# A nanobody against a type I restriction enzyme R protein N-terminal domain-containing protein

A phenylalanine flanked by glutamate and proline marks a surface loop on the target, a type I restriction enzyme R protein N-terminal domain-containing protein from Cyanobacteriota. All structures and binding outcomes here come from computation, and none has been measured.

Target sequence: MTQTLGIRKAITNLNEAHRRFEVRPAVDPNFFSEWQAEFPELSAIEQATCDRLKIRYQYYQAEGAITESTVNLIVIAPLLEALGLFDPPYKVRGEKYVRIEIENGETILEGLIDVLLVQDSLWLILLETKRYGFSVMQALPQTLAYMMSHPNPESFALITTGEDYLFVKLDRQTQQYDISDKFTLSTRQGNQLYRVVQILKSFI

Starting nanobody: QLQLVESGGGLVQAGGSMRLSCAASRNIVTLEVGWHRQAPGKQRELVAKIFRLTTDYADSVKGRFTISRDNTKNTVYLQMNSLKVEDTAVYYCAAYYRGFDVEYWGQGTQVTVSS

Here is the predicted structure of the unmutated complex.
């Protein structure tokens, strides 16, 4: 008998993700060196965009709760636009259906990826947006499940509330993953969105 | 400042093999890295490049040369087999930040193929 479960409800903690998908934290400290790389400086236009998005997010945050849909509209979509990621050769897909068979086909997990960036059928970056006040670390288990739903040998994800940003790398062949430091817009000085954009640009 | 240092060049007989190395001063995992060559009196030409899991080769070297990368050593290699006299050139390593349109070059290493 095959049971079908929603990913977000079925995969609620890291131990469950590790067990069901047979994924584990990477053992090599350099496994996810991409987010620690040195990058060229962002252009003046890109810096201005990052600064505007930080101010915009703070404006919305001051009025209370911010939904996933609002974060996508006011921060994520403008960010993708500034990076040219809606245009060829890239394509963005919202609410991408995924289906994963586990436990020798006895269980099907299914769900919708919020935003998926592709180029020539290759999944470049999976974006998982969460509402204000949500912990980006709490979304890691289901994000790993989404990442396992496609056979890319190497994949990346970004989990964000608009305020906090966490990158994930998964190697499908070794079934190992690692995460970045958490970046946040709540710093008093500077704008960590610059670093987030630099890391994003390194994947494309 | 990314610095690239080529090594492994020298003299080799036609039909022989040689491996070039390009050591980077910083992490190269996010870069497109390639080998270019310039023979005397010729324009510099792309030989091979690698970006993540994708490689590309000039037609004149396909099947004879292999580009590879070791991210733990920040090093890119060019394995050159079945060398011909016309492969004689200075070989340059270049690294390109694709999303930023910024590139860096090494100083080159001489490869001489004798008949």
């Amino acid at each position: 008998m095959t049971q079908t479960l929603g990913i977000r409800k079925a995969i609620t903690n890291l131990n469950e993700a590790h067990r069901r998908f047979e994924v584990r934290p990477a053992v090599d400290p350099n496994f996810f060196s991409e987010w620690q790389a040195e990058f060229p400086e962002l252009s003046a236009i890109e810096q201005a965009t990052c600064d505007r998005l930080k101010i915009r997010y703070q404006y919305y945050q001051a009025e209370g709760a911010i939904t996933e849909s609002t974060v996508n509209l006011i921060v994520i979509a403008p960010l993708l636009e500034a990076l040219g990621l809606f245009d060829p050769p890239y394509k963005v897909r919202g609410e991408k259906y995924v289906r994963i068979e586990i436990e020798n086909g006895e269980t099907i997990l299914e769900g919708l990826i919020d935003v998926l960036l592709v180029q020539d059928s290759l999944w470049l970056i999976l974006l998982e947006t969460k509402r204000y006040g949500f912990s980006v670390m709490q979304a890691l288990p289901q994000t790993l499940a989404y990442m396992m739903s496609h056979p890319n040998p190497e994949s990346f994800a970004l989990i964000t509330t608009g305020e906090d940003y966490l990158f994930v790398k998964l190697d499908r062949q070794t079934q190992q993953y690692d995460i970045s430091d958490k970046f946040t817009l709540s710093t008093r000085q500077g704008n960590q969105l610059y670093r987030v954009v630099q890391i994003l640009k390194s994947f494309i | 400042q990314l610095q690239l240092v080529e090594s492994g060049g020298g003299l080799v007989q036609a039909g022989g093999s040689m491996r070039l190395s390009c050591a980077a001063s910083r992490n190269i995992v996010t870069l497109e890295v390639g080998w270019h060559r310039q023979a005397p009196g010729k324009q510099r030409e792309l030989v091979a490049k690698i970006f993540r899991l994708t490689t590309d080769y000039a037609d004149s070297v396909k099947g004879r040369f292999t580009i590879s990368r070791d991210n733990t050593k920040n090093t890119v290699y060019l394995q050159m087999n079945s060398l011909k006299v016309e492969d004689t050139a200075v070989y340059y390593c270049a690294a390109y930040y694709r999303g930023f349109d910024v590139e860096y070059w090494g100083q080159g290493t001489q490869v001489t193929v004798s008949s």

Numbering is sequential along each chain, not by an antibody scheme. Each trial makes replacements in the parent, the best nanobody so far, and is compared with it.

## CDR3 and CDR1 along the target's Phe39 loop

Q: What follows from changing Arg26 to His and Tyr97 to Ile?

A: Predicted affinity decreases. In CDR1, His26 trades a salt bridge with target Glu38 for a hydrogen bond. In CDR3, Ile97 still touches target Pro40 but loses tyrosine's contact with Phe39 and its hydrogen bond to the Glu38 backbone. Either replacement could be responsible.

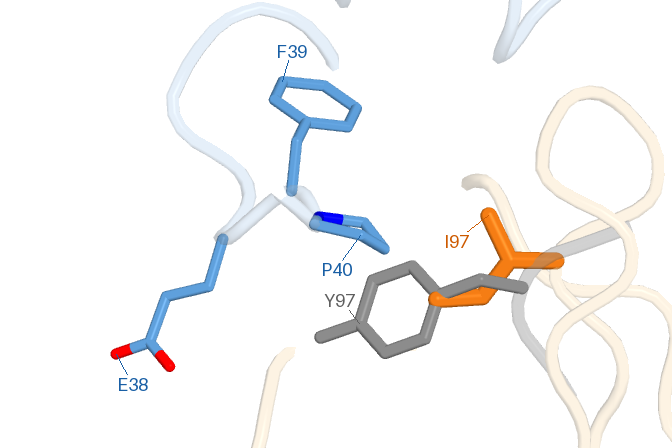
Tyr97 to Ile beside target Glu38, Phe39 and Pro40, with the old side chain gray, the new one orange and target residues blue. In every panel, a dashed line is a polar contact in that particular model; the discussion ignores those that don't recur across predictions.

Q: How do Tyr97 to Val and Phe100 to Tyr fare?

A: Predicted binding is greatly reduced. Both original rings lie against target Phe39 and Pro40. Valine probably covers less of this surface, but the new complex is too uncertain to interpret.

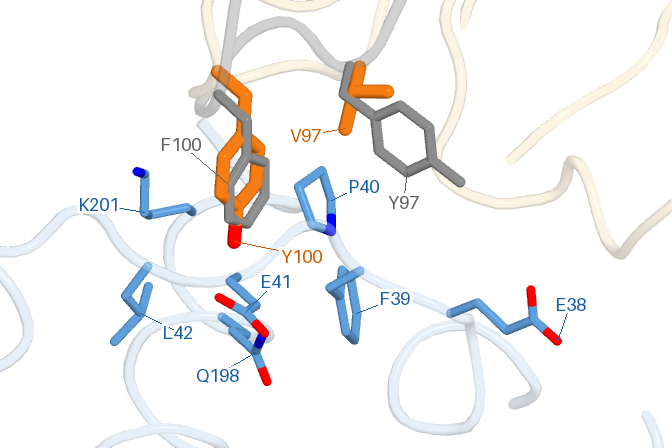
Tyr97 to Val and Phe100 to Tyr near target Phe39, Pro40 and Lys201.

Q: What about Val29 to His with Tyr97 to Phe?

A: Predicted affinity decreases. His29 stays against target Glu34 and adds a hydrogen bond to Ser33. Phe97 preserves the ring contacts but cannot bond to the target's Glu38 backbone, suggesting that the tyrosine hydroxyl matters.

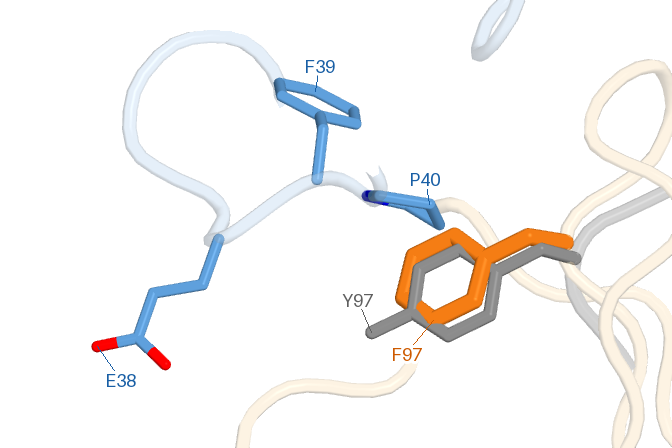
Tyr97 to Phe beside target Glu38, Phe39 and Pro40.

## CDR2 and CDR3 around the target's last helix

Q: What comes of Leu53 to Ile and Gly99 to Trp?

A: Predicted binding is essentially unchanged, and the parent stays. In CDR2, Ile53 touches target Pro153 as leucine does. Trp99 keeps the backbone hydrogen bond to target Lys201 and adds packing against Leu85, Tyr90, Lys201 and Ile204. The contacts do not explain why this brings no gain.

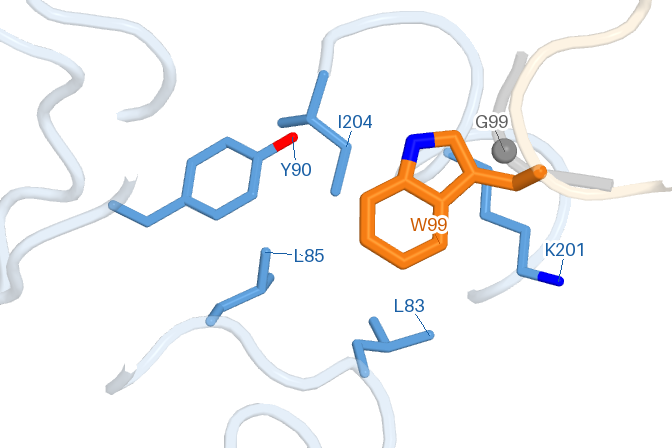
Gly99 to Trp near target Leu85, Tyr90, Lys201 and Ile204.

Q: How does the design respond to Leu53 to Trp and Phe100 to Trp?

A: Predicted affinity increases, and both replacements carry forward. Trp53 spreads beyond target Pro153 onto Leu122, Asn152 and Glu154. Trp100 retains contact with target Phe39, Pro40, Gln198 and Lys201 while adding hydrogen bonds to the Pro40 and Glu41 backbone. Tryptophan's broad ring and NH donor plausibly help, though neither replacement is tested alone. Binder Arg52 also exchanges salt bridges with target Glu34 and Glu154 for hydrogen bonds to the Leu124 and Phe203 backbone.

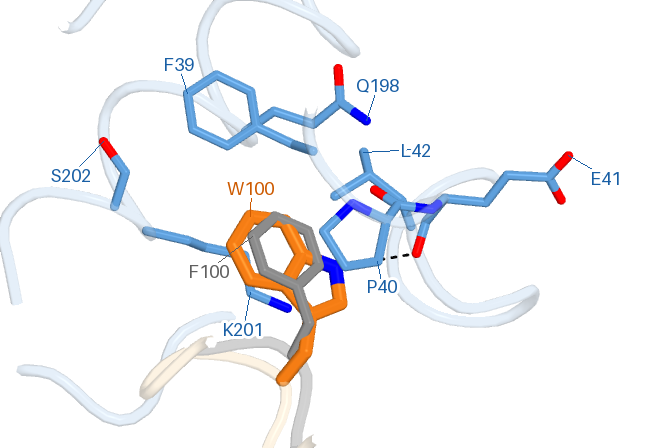
Phe100 to Trp among target Phe39, Pro40, Glu41 and Lys201.

Q: What is the effect of Arg52 to Met and Trp53 to Ser?

A: Predicted affinity decreases sharply. Met52 rests against target Phe156 and Phe203, but its side chain cannot donate arginine's hydrogen bonds. Little Ser53 only grazes target Glu154, giving up the broad tryptophan contact.

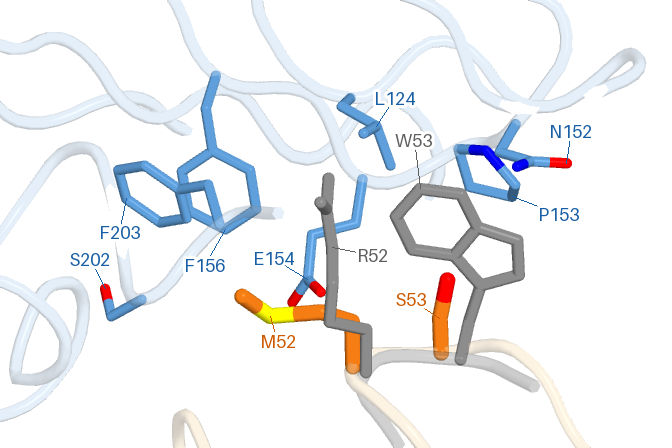
Arg52 to Met and Trp53 to Ser near target Leu124, Pro153, Phe156 and Phe203.

## From target Glu38 across to Ile204

Q: What happens with Arg26 to Lys and Arg98 to Trp?

A: Predicted binding is greatly reduced, and no reliable bound arrangement emerges. In the parent, Arg26 pairs with target Glu38 and Arg98 hydrogen-bonds to the target's Ile204 backbone. Lysine keeps the charge with less reach, while tryptophan is rigid and uncharged, so either could disturb the fit.

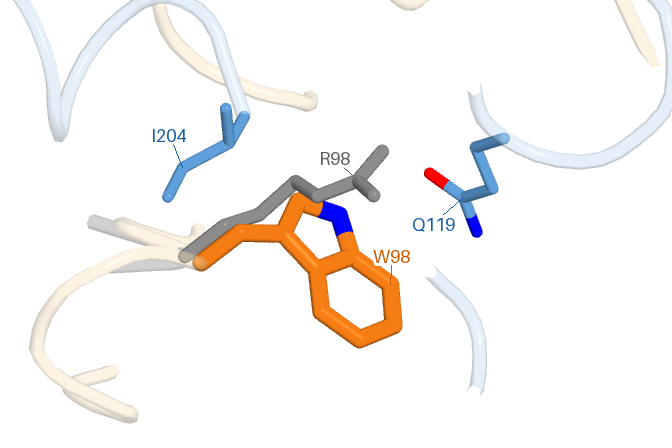
Arg98 to Trp beside target Gln119 and Ile204.

Q: How do Phe51 to Ser and Trp100 to Leu compare with the parent?

A: Predicted affinity decreases steeply, leaving the nanobody's placement uncertain. Phe51 only brushes target Ser202, Phe203 and Ile204, whereas Trp100 fits between the target's loop and helix. Leucine lacks its ring and NH donor, a plausible cost, although Ser51 may contribute.

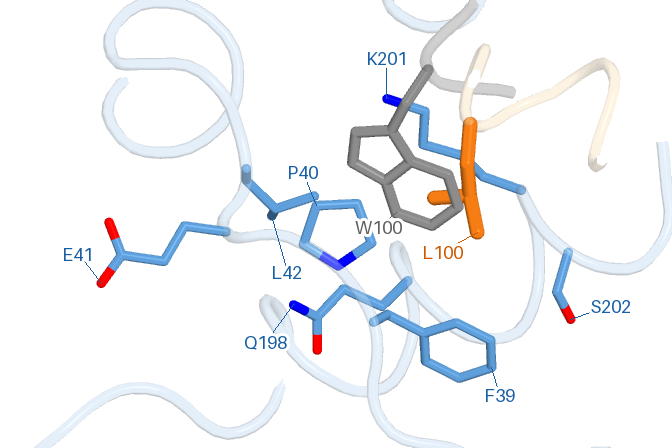
Trp100 to Leu near target Phe39, Pro40, Gln198 and Lys201.

Q: What do Arg26 to Lys and Gly99 to Tyr produce?

A: Predicted binding is much reduced. Lys26 keeps the salt bridge to target Glu38 but loses the packing there. Tyr99 hydrogen-bonds to target Tyr90 while giving up the backbone bond to Lys201, and binder Asn27 and Arg52 also lose contacts. Since an earlier parent tolerates Trp99, bulk alone is an unlikely explanation.

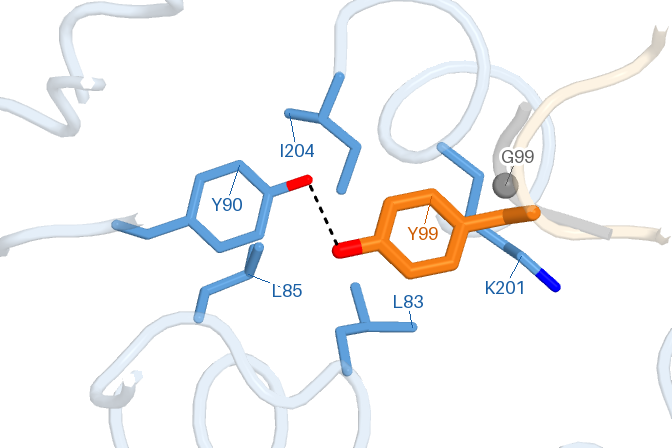
Gly99 to Tyr near target Tyr90, Lys201 and Ile204.

Q: And Arg26 to Asn with Trp100 to Tyr?

A: Predicted affinity decreases. Neutral Asn26 offers target Glu38 a hydrogen bond in place of a salt bridge. Tyr100 packs much like tryptophan but bonds to the backbone of target Gln198 instead of Pro40 and Glu41. Both replacements may loosen the hold on the loop.

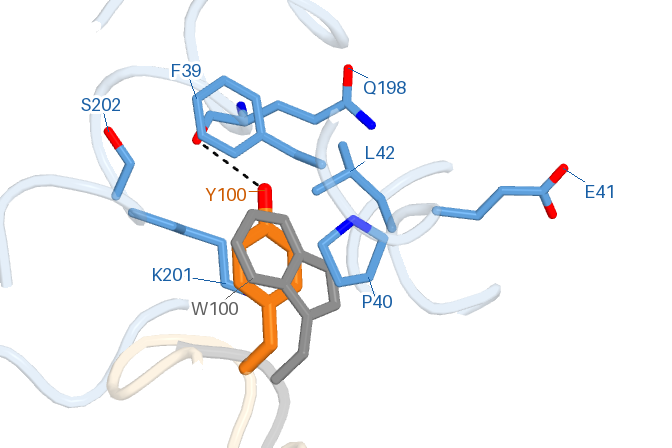
Trp100 to Tyr beside target Pro40, Glu41 and Gln198.

Q: Where do Arg26 to Tyr and Arg52 to Gly lead?

A: Predicted binding is greatly reduced, without a trustworthy model of the complex. Tyrosine has no positive charge for target Glu38, and glycine removes the side chain that reaches target Leu124, Phe156 and Phe203. Both losses could matter.

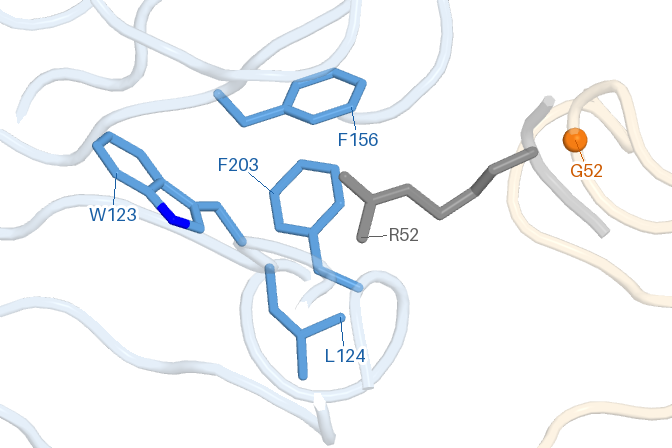
Arg52 to Gly near target Leu124, Phe156 and Phe203.

## The surface around target Ser202

Q: What results from Thr30 to Ser and Arg98 to Thr?

A: Predicted affinity decreases sharply, and the binding geometry is unresolved. Thr30 nestles against target Glu34, Phe39 and Ser202, and serine lacks its methyl group. Thr98 is probably too short to reach target Ile204 as arginine does.

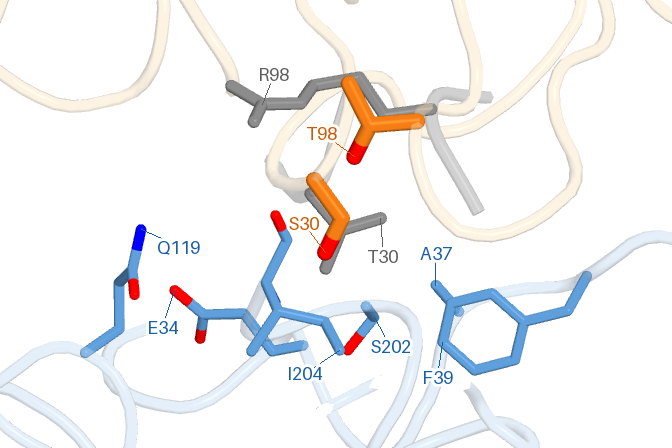
Thr30 to Ser and Arg98 to Thr near target Glu34, Phe39, Ser202 and Ile204.

Q: How do Thr30 to Val and Phe51 to Trp fare?

A: Predicted binding is improved, making this the new parent. Val30 swaps a hydroxyl for a methyl, keeps threonine's contacts and adds target Ala37. Trp51 turns a glancing contact into packing against target Leu122, Leu124, Phe203 and Ile204. Together they appear to fill largely nonpolar space more fully.

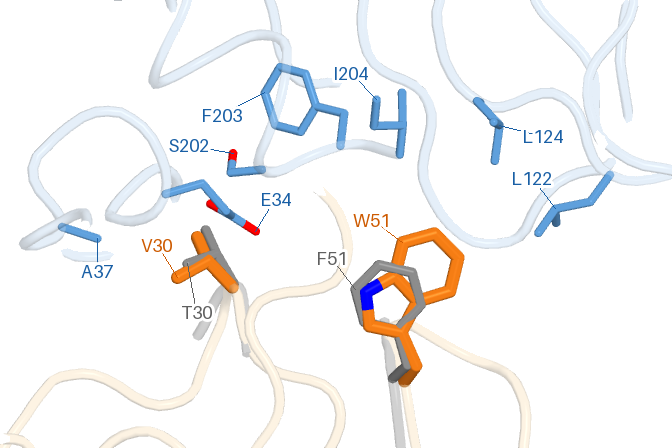
Thr30 to Val and Phe51 to Trp near target Ala37, Leu124, Phe203 and Ile204.

Q: What follows from Val30 to Gln and Arg98 to Pro?

A: Predicted affinity decreases greatly, and the new contacts cannot be assigned reliably. Glutamine may be too long and polar beside target Ala37 and Phe39. Proline cannot supply Arg98's hydrogen bonds to target Gln119 and Ile204, and may distort CDR3.

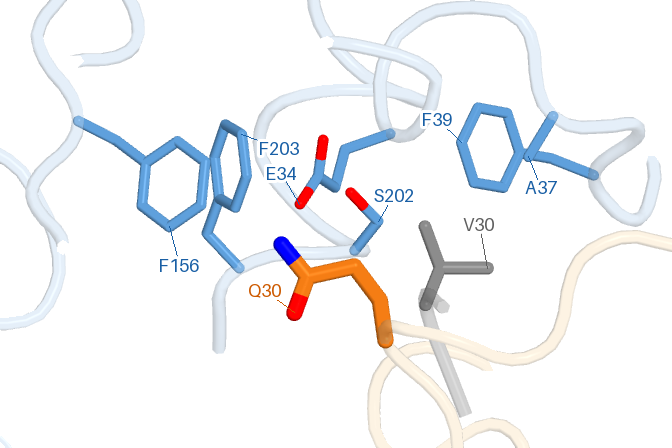
Val30 to Gln among target Glu34, Ala37, Phe39 and Ser202.

## The flanks and tip of CDR3, with CDR2

Q: What is the effect of Tyr96 to Leu and Asp101 to Gly?

A: Predicted affinity increases, and both replacements join the parent. Neither position makes lasting contact with the target, before or after. Binder Tyr97 gains contact with target Phe39, while binder Gly99 loses its bond to target Lys201. CDR3 may settle differently, but the contacts leave the gain unexplained.

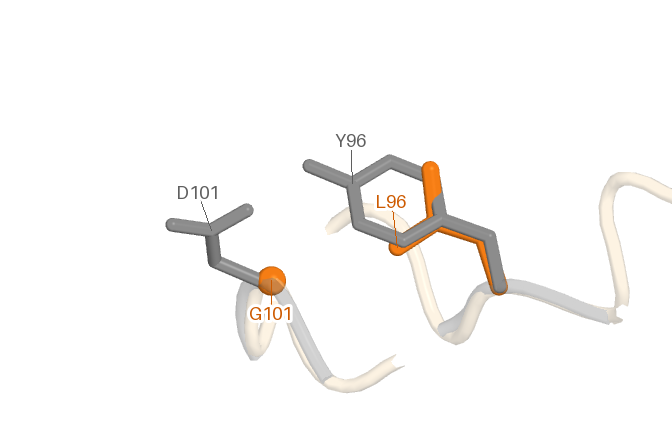
Tyr96 to Leu and Asp101 to Gly, with no target residue near enough to draw.

Q: What happens with Trp53 to Arg and Trp100 to Tyr?

A: Predicted binding is reduced. Arg53 leaves the target's Pro153 patch for a salt bridge with Asp171 and a hydrogen bond to Gln173. Tyr100 again redirects hydrogen bonding to target Gln198, and binder Arg52 loses its bonds to the target backbone. The new polar contacts apparently do not compensate.

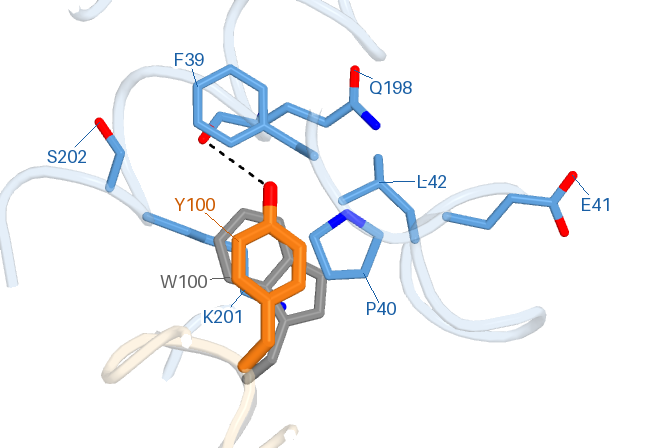
Trp100 to Tyr near target Phe39, Pro40, Glu41 and Gln198.

## The whole interface

The best design carries Val30, Trp51, Trp53, Leu96, Trp100 and Gly101. Its predicted binding is greatly improved over the start, and its interface is modelled with confidence.

Final nanobody: QLQLVESGGGLVQAGGSMRLSCAASRNIVVLEVGWHRQAPGKQRELVAKIWRWTTDYADSVKGRFTISRDNTKNTVYLQMNSLKVEDTAVYYCAALYRGWGVEYWGQGTQVTVSS

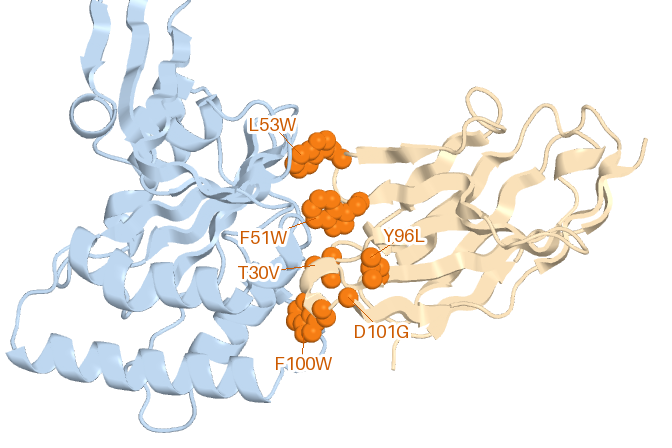
The final complex, with the target pale blue, the binder pale orange and side chains that differ from the start as orange spheres.

The predictions favor broad aromatic packing combined with hydrogen bonds to the target backbone. On the binder, that means Tyr97 and Trp100 along the target's Phe39 loop, Trp51 against target Leu124 and Phe203, and Trp53 over target Pro153. They also favor compact, nonpolar Val30, and Leu96 with Gly101 in CDR3. Long, hydrogen-donating arginines appear to suit binder positions 26, 52 and 98, reaching target Glu38, the Leu124 and Phe203 backbone, and Ile204, respectively.

The predictions disfavor designs that replace those arginines, shrink the contacting rings or drop the Tyr97 hydroxyl, and show no benefit from a large ring at binder position 99. Because replacements come in pairs, each single-position preference remains an inference.